The target is an Hpt domain-containing protein from the bacterium Undibacterium, and the binder is a nanobody, a single antibody domain that meets its target mainly through three loops, CDR1 to CDR3.

Target, Hpt domain: MPAFNYAAALQAADPEIIDIMAAPFLAALPQYLQDIETAASEQRHSDLRRHAHTLKGLAGNFGAEPIVSLSHTIEELGKQEQSAEAQPLLTTLKNELREFITVLSASA

Binder, starting nanobody: EVQLVESGGGLVQAGGSLRLSCVASGITSSLEVAAWYRQPPGNERDWVATIFGSKTFYADSVKGRFTVSRDNAKNTLYLQMNSLEPEDTATYYCWDFDRNIWGQGTLVTVSS

Predicted structure:
Amino acid sequence: MPAFNYAAALQAADPEIIDIMAAPFLAALPQYLQDIETAASEQRHSDLRRHAHTLKGLAGNFGAEPIVSLSHTIEELGKQEQSAEAQPLLTTLKNELREFITVLSASA
Amino acid sequence: EVQLVESGGGLVQAGGSLRLSCVASGITSSLEVAAWYRQPPGNERDWVATIFGSKTFYADSVKGRFTVSRDNAKNTLYLQMNSLEPEDTATYYCWDFDRNIWGQGTLVTVSS
Repeated sequence: MPAFNYAAALQAADPEIIDIMAAPFLAALPQYLQDIETAASEQRHSDLRRHAHTLKGLAGNFGAEPIVSLSHTIEELGKQEQSAEAQPLLTTLKNELREFITVLSASA
Repeated sequence: EVQLVESGGGLVQAGGSLRLSCVASGITSSLEVAAWYRQPPGNERDWVATIFGSKTFYADSVKGRFTVSRDNAKNTLYLQMNSLEPEDTATYYCWDFDRNIWGQGTLVTVSS
């Protein structure tokens, strides 16, 4: 399966929106990662749902569909009080975020 | 056990230069994706610069004045800060993406 093309997604997005939102996203990213990882490891269901929902919305602004999809799944696990099952998805989420932030940083 | 340790902060006059270091201990591989952040007194932490492999990226407020680099042999990340302004006063942190860890920070104070 070919990897998702984040550069194409950003190119299709409104460049003025990218310019406004890229730096705030990069600034908050370490905190989002910490919050999601902590909520999953400590099985804080409501927190996991909330943090995943936030990341989903932010990723959606950039058309980052794999991150949107992963964040949605993690959000649903929080709603179902199955937060421990998010742990395997965090590795995949971090891999996607690694690719995305490289492309986003170049566009900022 | 992995730790990041920043150093090189201090008091410098406006227009001056300062070079920060971030040494990663306990790592057997390079810092592939790393960043510098800063937290001005009484304010939230802001992104300053990212390094990914050989590519570097900067916040608008520091472009042309700051340069991030990496010495893989020393497992050290650097931030060269030139033409410093009082608004650059902050505690500077390095951050490792893959391990999601921070250093303890180094204080930079730029006097007018």

Binder numbering runs straight along the chain from 1, not by an antibody scheme; target numbering also runs straight along, with the first residue shown counted as 2.

The site considered here lies almost wholly on helices. One part is greasy, built from the target's A23, L26, A27, L29, P30 and L33, with L97 and I101 close by. Charge is set around it: the target's K94 and R98 are positive, and its E37 is negative. Towards the end of the chain the surface turns small and mildly polar, with T102, S105, A106 and A108. A binder therefore has to offer nonpolar surface, tolerate or answer positive charge, and fit closely against small residues.

All structures and effects described here are computed by a structure prediction model, and real binding may differ. Each variant is compared with the parent, the best design up to that point. The starting nanobody is the first parent, and the model does not place it on the target with confidence, so its individual contacts cannot be relied on.

### F97→L in CDR3

The mutation F97→L replaces an aromatic ring in the middle of the binder's CDR3 with a smaller, branched aliphatic side chain. Predicted binding is reduced, and the parent stays as it is. Both side chains are hydrophobic, so the change is one of shape, size and aromaticity rather than polarity. Neither parent nor variant is placed confidently, so no contact can be said to account for the result.

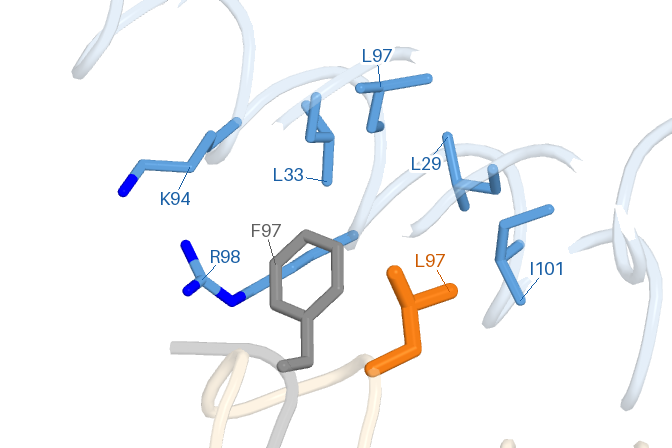
Close-up of F97→L, with the old side chain in gray, the new one in orange and the target's L29, L33, K94, L97, R98 and I101 in blue. Only one of the repeated predictions is pictured each time, with dashes for its possible hydrogen bonds; the description keeps to bonds found in a majority of the models.

### E32→W in CDR1

Here E32→W exchanges a negatively charged side chain in the binder's CDR1 for a large aromatic one. The variant is predicted to bind less well than the parent, which is kept. The mutation removes a charge that could suit a site containing the target's K94 and R98, and it adds considerable bulk. Which of these matters is open, because the modelled position remains uncertain both before and after.

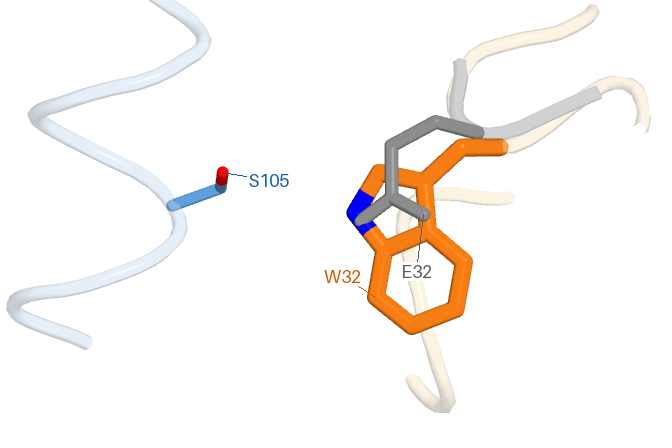
Close-up of E32→W near the target's S105, with the old binder laid onto the new pose.

### W95→I in CDR3

W95→I trims the first residue of the CDR3 segment from a broad aromatic side chain to a compact aliphatic one. Predicted binding is weaker, so W95 stays in the parent. Isoleucine is still hydrophobic but offers much less surface, which may be a disadvantage beside a greasy patch. That remains a general inference: neither model gives a dependable set of contacts.

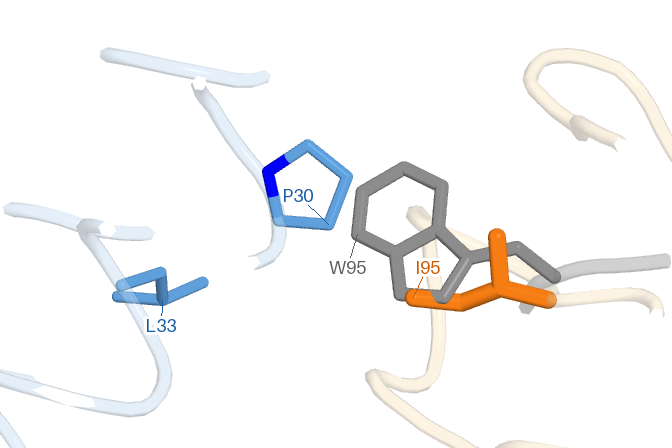
Close-up of W95→I with the target's P30 and L33.

### D98→F in CDR3

With D98→F, an acidic side chain next to F97 becomes a bulky hydrophobic one. This mutation is predicted to impair binding, and the parent is unchanged. Negative charge is lost and a second phenylalanine stands beside the first. Either could matter, but without a confident placement of parent or variant the contacts do not explain the outcome.

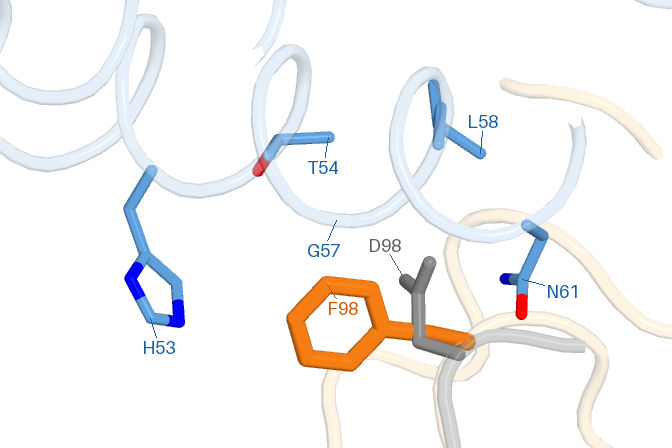
Close-up of D98→F with the target's H53, T54, G57, L58 and N61, with the old binder laid onto the new pose.

### F52→N in CDR2

F52→N replaces a large aromatic side chain in the binder's CDR2 with a small polar amide. Predicted binding is greatly improved, and N52 is carried forward into the parent. The binder now has a confident modelled position, in which N52 hydrogen-bonds to the target's T102 and rests against it. A compact polar side chain probably suits this polar threonine better than a bulky ring does. How F52 sat beforehand is not known with confidence, so the comparison rests mainly on the new contacts.

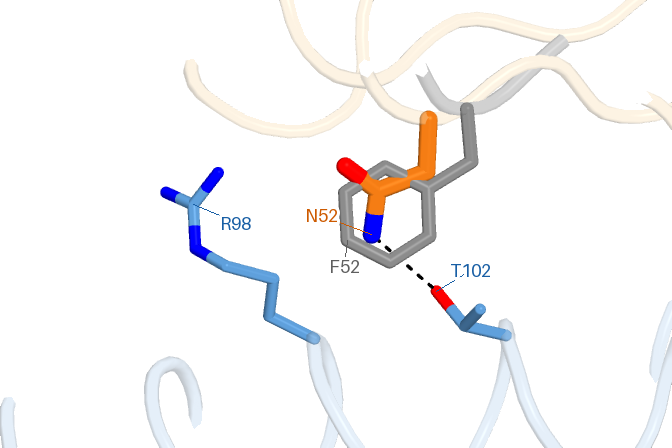
Close-up of F52→N with the target's R98 and T102.

### V33→W in CDR1

V33→W puts a large aromatic side chain where the parent has a small aliphatic one. Predicted binding is strongly reduced, and V33 is retained. In the parent, V33 lies against the target's R98. W33 keeps that contact, adds one with I101 and forms a hydrogen bond to T102, so locally it gains. Elsewhere the binder's Y37 no longer touches the target's L26, and T50 loses both its hydrogen bond to S105 and its contact with that residue. The likeliest reading is that the extra bulk disturbs the fit of neighbouring parts of the interface.

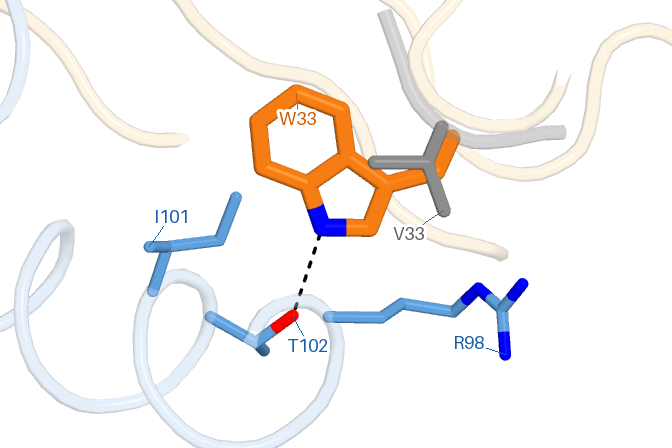
Close-up of V33→W with the target's R98, I101 and T102.

### V33→Q in CDR1

At the same position, V33→Q introduces a longer, polar but uncharged side chain. The variant has weaker predicted binding than the parent, which keeps its valine. Both V33 and Q33 lie against the target's R98, and the glutamine forms no listed hydrogen bond. Its polarity therefore seems to go unrewarded, which may be why it suits the spot less well than a small nonpolar side chain.

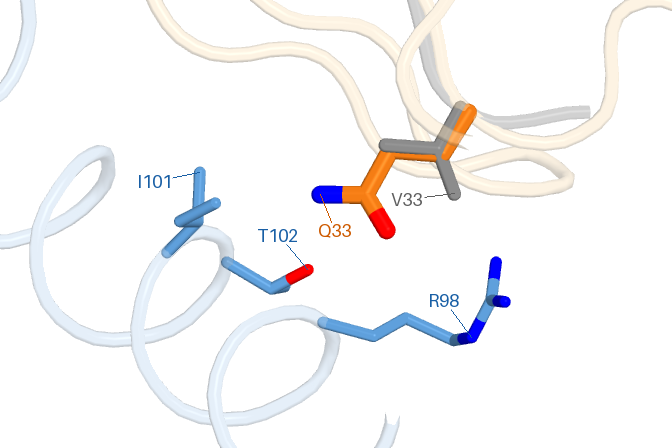
Close-up of V33→Q with the target's R98, I101 and T102.

### F57→G in CDR2

F57→G removes an entire aromatic side chain from the binder's CDR2. Predicted binding is improved, and G57 joins N52 in the parent. F57 rests against the target's T102, S105 and A106, whereas G57 only grazes S105 and A106. The direct contact shrinks, but others appear: the binder's W47 reaches the target's A23 and A27, and K55 lies against T102. Taking away the ring probably leaves room for the binder to settle closer, with W47 covering more of the small hydrophobic residues.

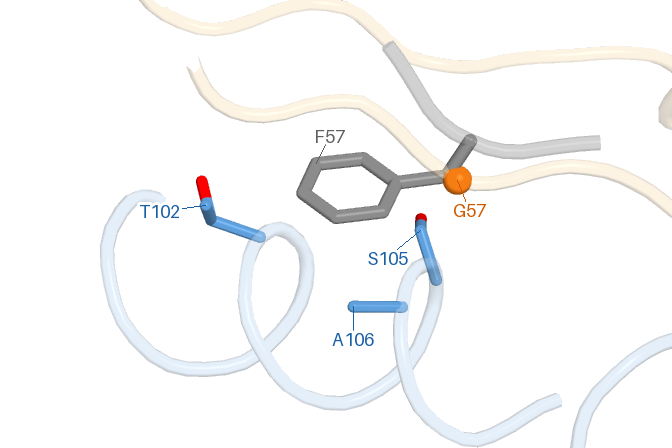
Close-up of F57→G with the target's T102, S105 and A106.

### Y58→F in CDR2

Y58→F removes only a hydroxyl group and leaves the aromatic ring. Predicted binding is essentially unchanged, and Y58 remains in the parent. Before and after, residue 58 makes only slight contact with the target's S105 and A108. The binder's W95 gains a contact with L29, without a clear predicted benefit. The hydroxyl appears dispensable, in keeping with a side chain at the margin of the interface.

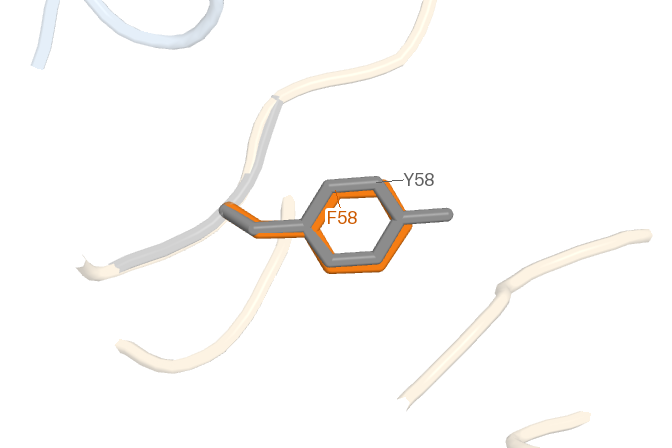
Close-up of Y58→F, where no target residue is close enough to be drawn.

### D98→H in CDR3

D98→H trades an acidic side chain for a larger, aromatic one that can carry positive charge. It is predicted to impair binding, so D98 stays. In the parent, the backbone of D98 hydrogen-bonds to the target's K94 while its side chain forms a salt bridge with R98. H98 keeps the backbone hydrogen bond but loses the salt bridge. The bulk of histidine, or its possible positive charge near K94 and R98, may make it a poor match here.

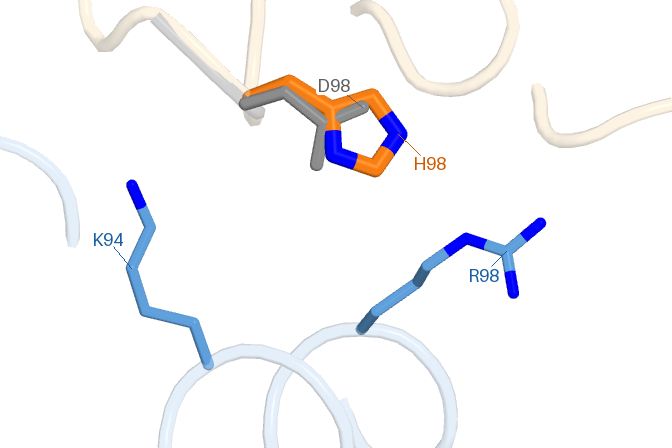
Close-up of D98→H with the target's K94 and R98.

### F97→V in CDR3

F97→V shortens the central CDR3 side chain and removes its ring. Predicted binding is reduced, and the parent keeps phenylalanine. F97 spans the target's L33, K94, L97, R98 and I101, while V97 touches only R98 and I101. Around it, the binder's W95 moves its contact from L33 to L29, N100 comes to rest against L33, and W47 loses A27. Valine is probably too small to cover the surface that the phenylalanine fills.

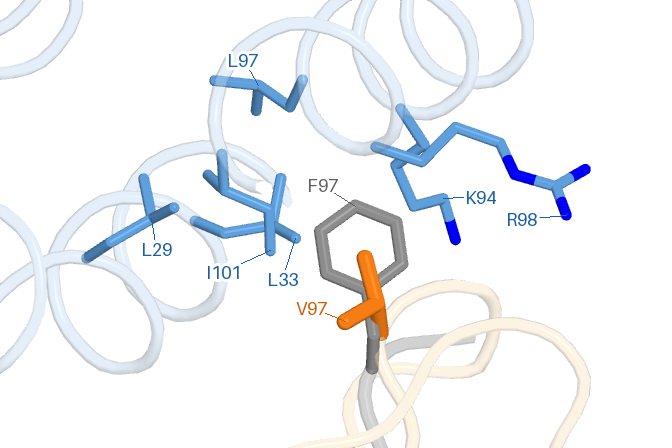
Close-up of F97→V with the target's L29, L33, K94, L97, R98 and I101.

### G57→S in CDR2

G57→S adds one of the smallest side chains available, with a hydroxyl group. Predicted binding is much weaker, and G57 is kept. On the spot the serine looks productive: it rests against the target's S105 and hydrogen-bonds to the backbone of A106, where glycine does little more than brush past. Yet the binder's W47 loses its contacts with A23 and A27, and T50 no longer lies against S105. Even a small side chain may crowd this position enough to disturb its neighbours.

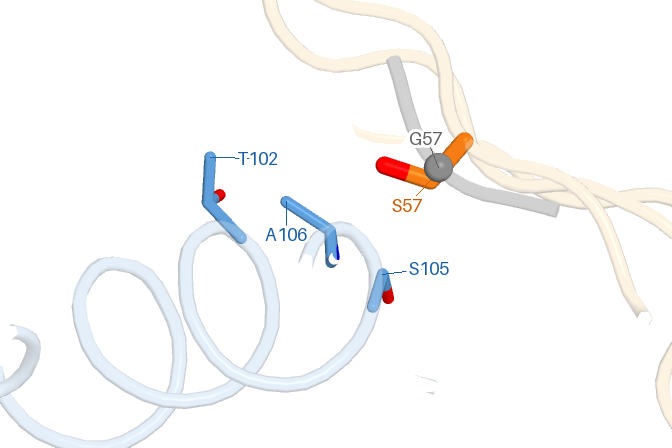
Close-up of G57→S with the target's T102, S105 and A106.

### D98→N in CDR3

D98→N keeps nearly the same size and shape but removes the negative charge. Predicted binding is about the same as for the parent, and the aspartate is retained. The backbone hydrogen bond to the target's K94 persists, and N98 replaces the salt bridge to R98 with a hydrogen bond. The binder's E32 also forms a salt bridge with R98 in this model. That substitute partner for R98 may help to offset the lost charge at position 98.

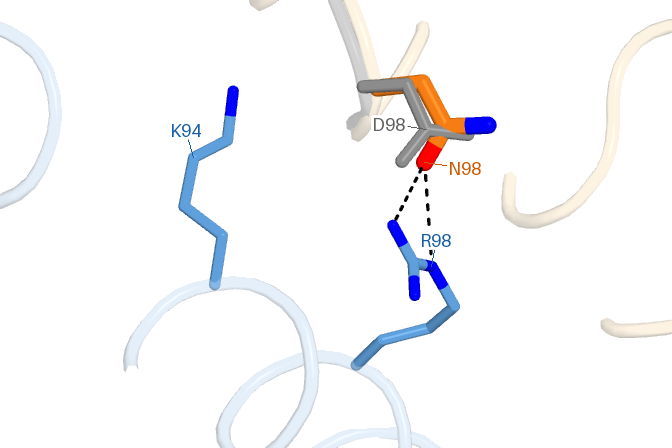
Close-up of D98→N with the target's K94 and R98.

### G57→L in CDR2

G57→L places a mid-sized hydrophobic side chain at the glycine position. The variant is predicted to bind far less well, and the parent does not change. L57 rests against the target's S105 and A108, and the binder's W95 and F97 both gain contact with L29. Against this, W47 loses S105 and A108, and T50 loses its hydrogen bond to S105. Added greasy contact does not appear to compensate for the space that leucine takes up.

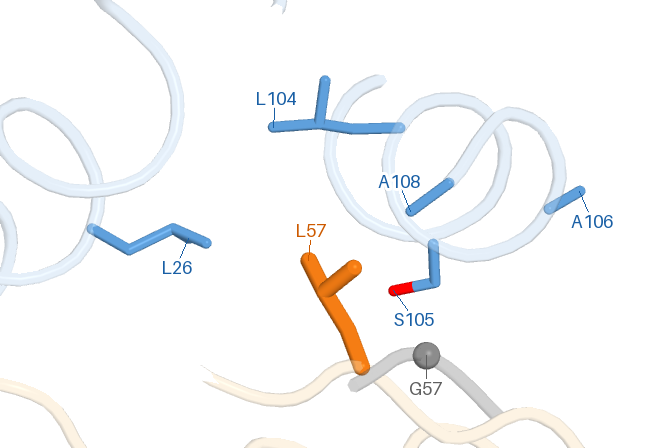
Close-up of G57→L with the target's L26, L104, S105, A106 and A108.

### F97→K in CDR3

F97→K replaces the central aromatic ring with a long, positively charged side chain. Predicted binding is sharply reduced, and F97 stays. The parent's phenylalanine lies among the target's L33, K94, L97, R98 and I101. With lysine, the model no longer places the binder confidently, so no new contacts can be read. A positive charge facing hydrophobic residues and two other positive charges is a likely source of the mismatch.

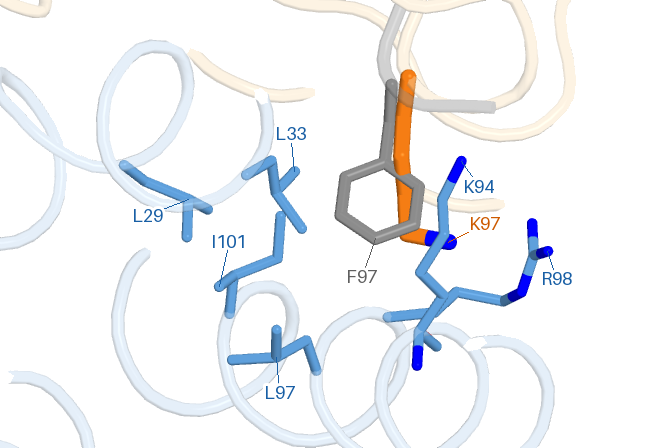
Close-up of F97→K with the target's L29, L33, K94, L97, R98 and I101, with the variant laid onto the earlier design's pose.

### N100→K in CDR3

N100→K exchanges a short amide for a long, positively charged side chain near the end of the binder's CDR3. Predicted binding is weaker than the parent's, and N100 is kept. The asparagine side chain hydrogen-bonds to the backbone of the target's P30. K100 gives that up, reaching E37 instead to form a salt bridge, but it also brings its charge close to the target's K94. Repulsion there, together with the lost hydrogen bond, may outweigh the new attraction.

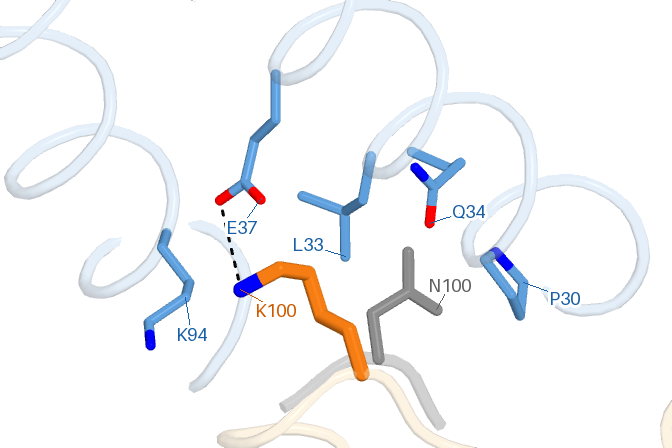
Close-up of N100→K with the target's P30, L33, Q34, E37 and K94.

### G57→D in CDR2

G57→D introduces a short, negatively charged side chain at the glycine position. Predicted binding is strongly reduced, leaving G57 in place. D57 makes fuller contact with the target's S105 and A106 than glycine does. At the same time, the binder's W47 loses A23 and A27, and K63 loses its hydrogen bond to the backbone of A108. The side chain probably gets in the way of the close fit around it, and its charge finds no listed partner on the target.

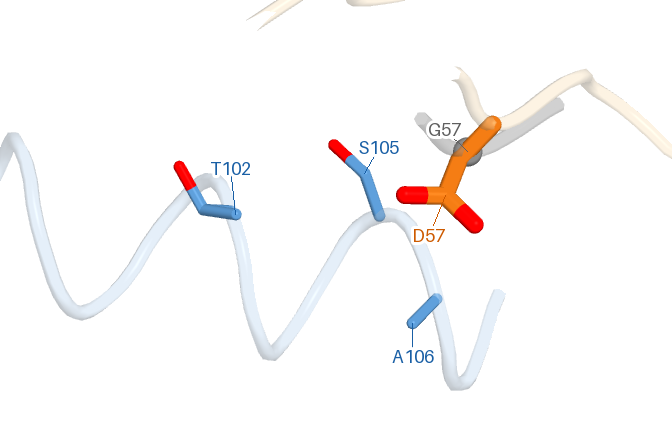
Close-up of G57→D with the target's T102, S105 and A106.

### V33→A in CDR1

V33→A trims a small aliphatic side chain to a single methyl group. Predicted binding is effectively unchanged, so the parent keeps valine. A33 still touches the target's R98, and the binder's N52 now touches R98 as well, while W47 loses its contact with A27. Position 33 seems to need little more than a small nonpolar side chain, and the modest rearrangement around it is tolerated in the prediction.

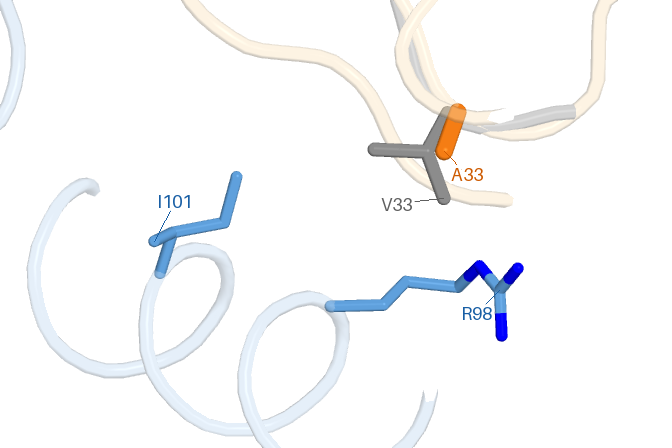
Close-up of V33→A with the target's R98 and I101.

### D98→S in CDR3

D98→S substitutes a small, neutral, polar side chain for the acidic one. Predicted binding stays level with the parent's, and D98 is retained. The backbone hydrogen bond to the target's K94 survives, but the salt bridge with R98 disappears, with no listed replacement. The salt bridge therefore seems to add little on balance, perhaps because a small polar residue is also comfortable here.

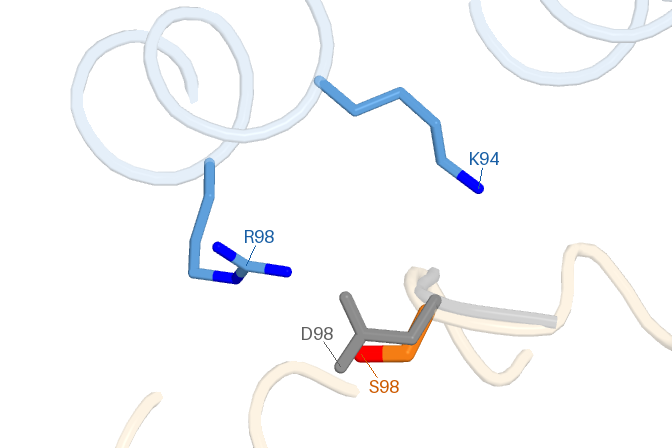
Close-up of D98→S with the target's K94 and R98.

### The resulting design and what the target wants

The best design is the parent carrying F52→N and F57→G. Its predicted binding is far stronger than that of the starting nanobody, and its modelled interface is confident.

Final binder: EVQLVESGGGLVQAGGSLRLSCVASGITSSLEVAAWYRQPPGNERDWVATINGSKTGYADSVKGRFTVSRDNAKNTLYLQMNSLEPEDTATYYCWDFDRNIWGQGTLVTVSS

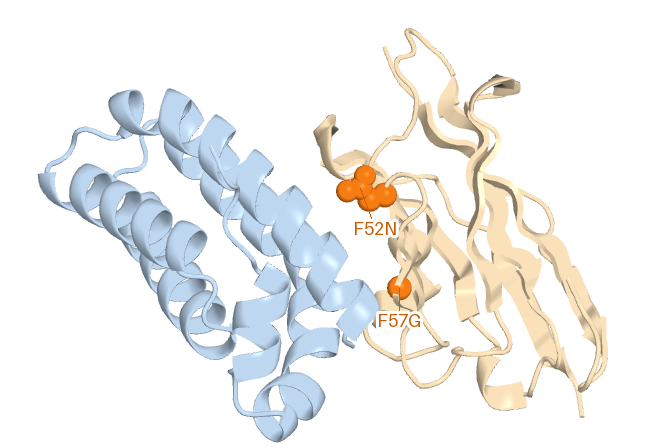
The whole final complex, with the target in pale blue, the binder in pale orange and the side chains that differ from the start as orange spheres.

The predictions favor a broad aromatic side chain at the greasy center of this site. F97 carries that role, reaching the target's L33, K94, L97, R98 and I101. Leucine, valine and lysine are all predicted to be worse there, lysine by the widest margin. W95 lies against P30 and L33, and its replacement by isoleucine is also unfavorable, though that comparison comes from a parent without a confident position. W47 and Y37, which were never varied, add further contact with the target's small and hydrophobic residues, so their importance is inferred from the model alone.

Beside the target's T102, a compact polar side chain is favored: N52 is predicted to be far better than phenylalanine. Position 57 needs to stay open. Glycine is preferred over phenylalanine, serine, leucine and aspartate, even though each of these makes more direct contact. Every one of these side chains goes with weaker contacts from W47, which suggests that space at position 57 matters more than whatever the residue itself can touch.

Position 33, against R98, favors something small and nonpolar. Valine and alanine are predicted to be equivalent, glutamine is worse and tryptophan much worse. At position 98, aspartate, asparagine and serine perform alike, so the salt bridge with R98 looks optional; histidine and phenylalanine are unfavorable, the latter judged only in the starting design. N100 is best left able to hydrogen-bond to the backbone of P30, since lysine is predicted to be worse despite its salt bridge with E37. Y58 can lose its hydroxyl without a predicted penalty. E32 is preferred over tryptophan, but only on the evidence of the poorly placed starting design.

For a binder to this site, then, the predictions favor aromatic surface over the hydrophobic patch, small polar or absent side chains near T102 and S105, and no added positive charge near K94 and R98. They also caution against judging a mutation by its own new contacts: several variants gain a hydrogen bond, a salt bridge or hydrophobic contact and are still predicted to bind less well, often while neighbouring contacts are lost.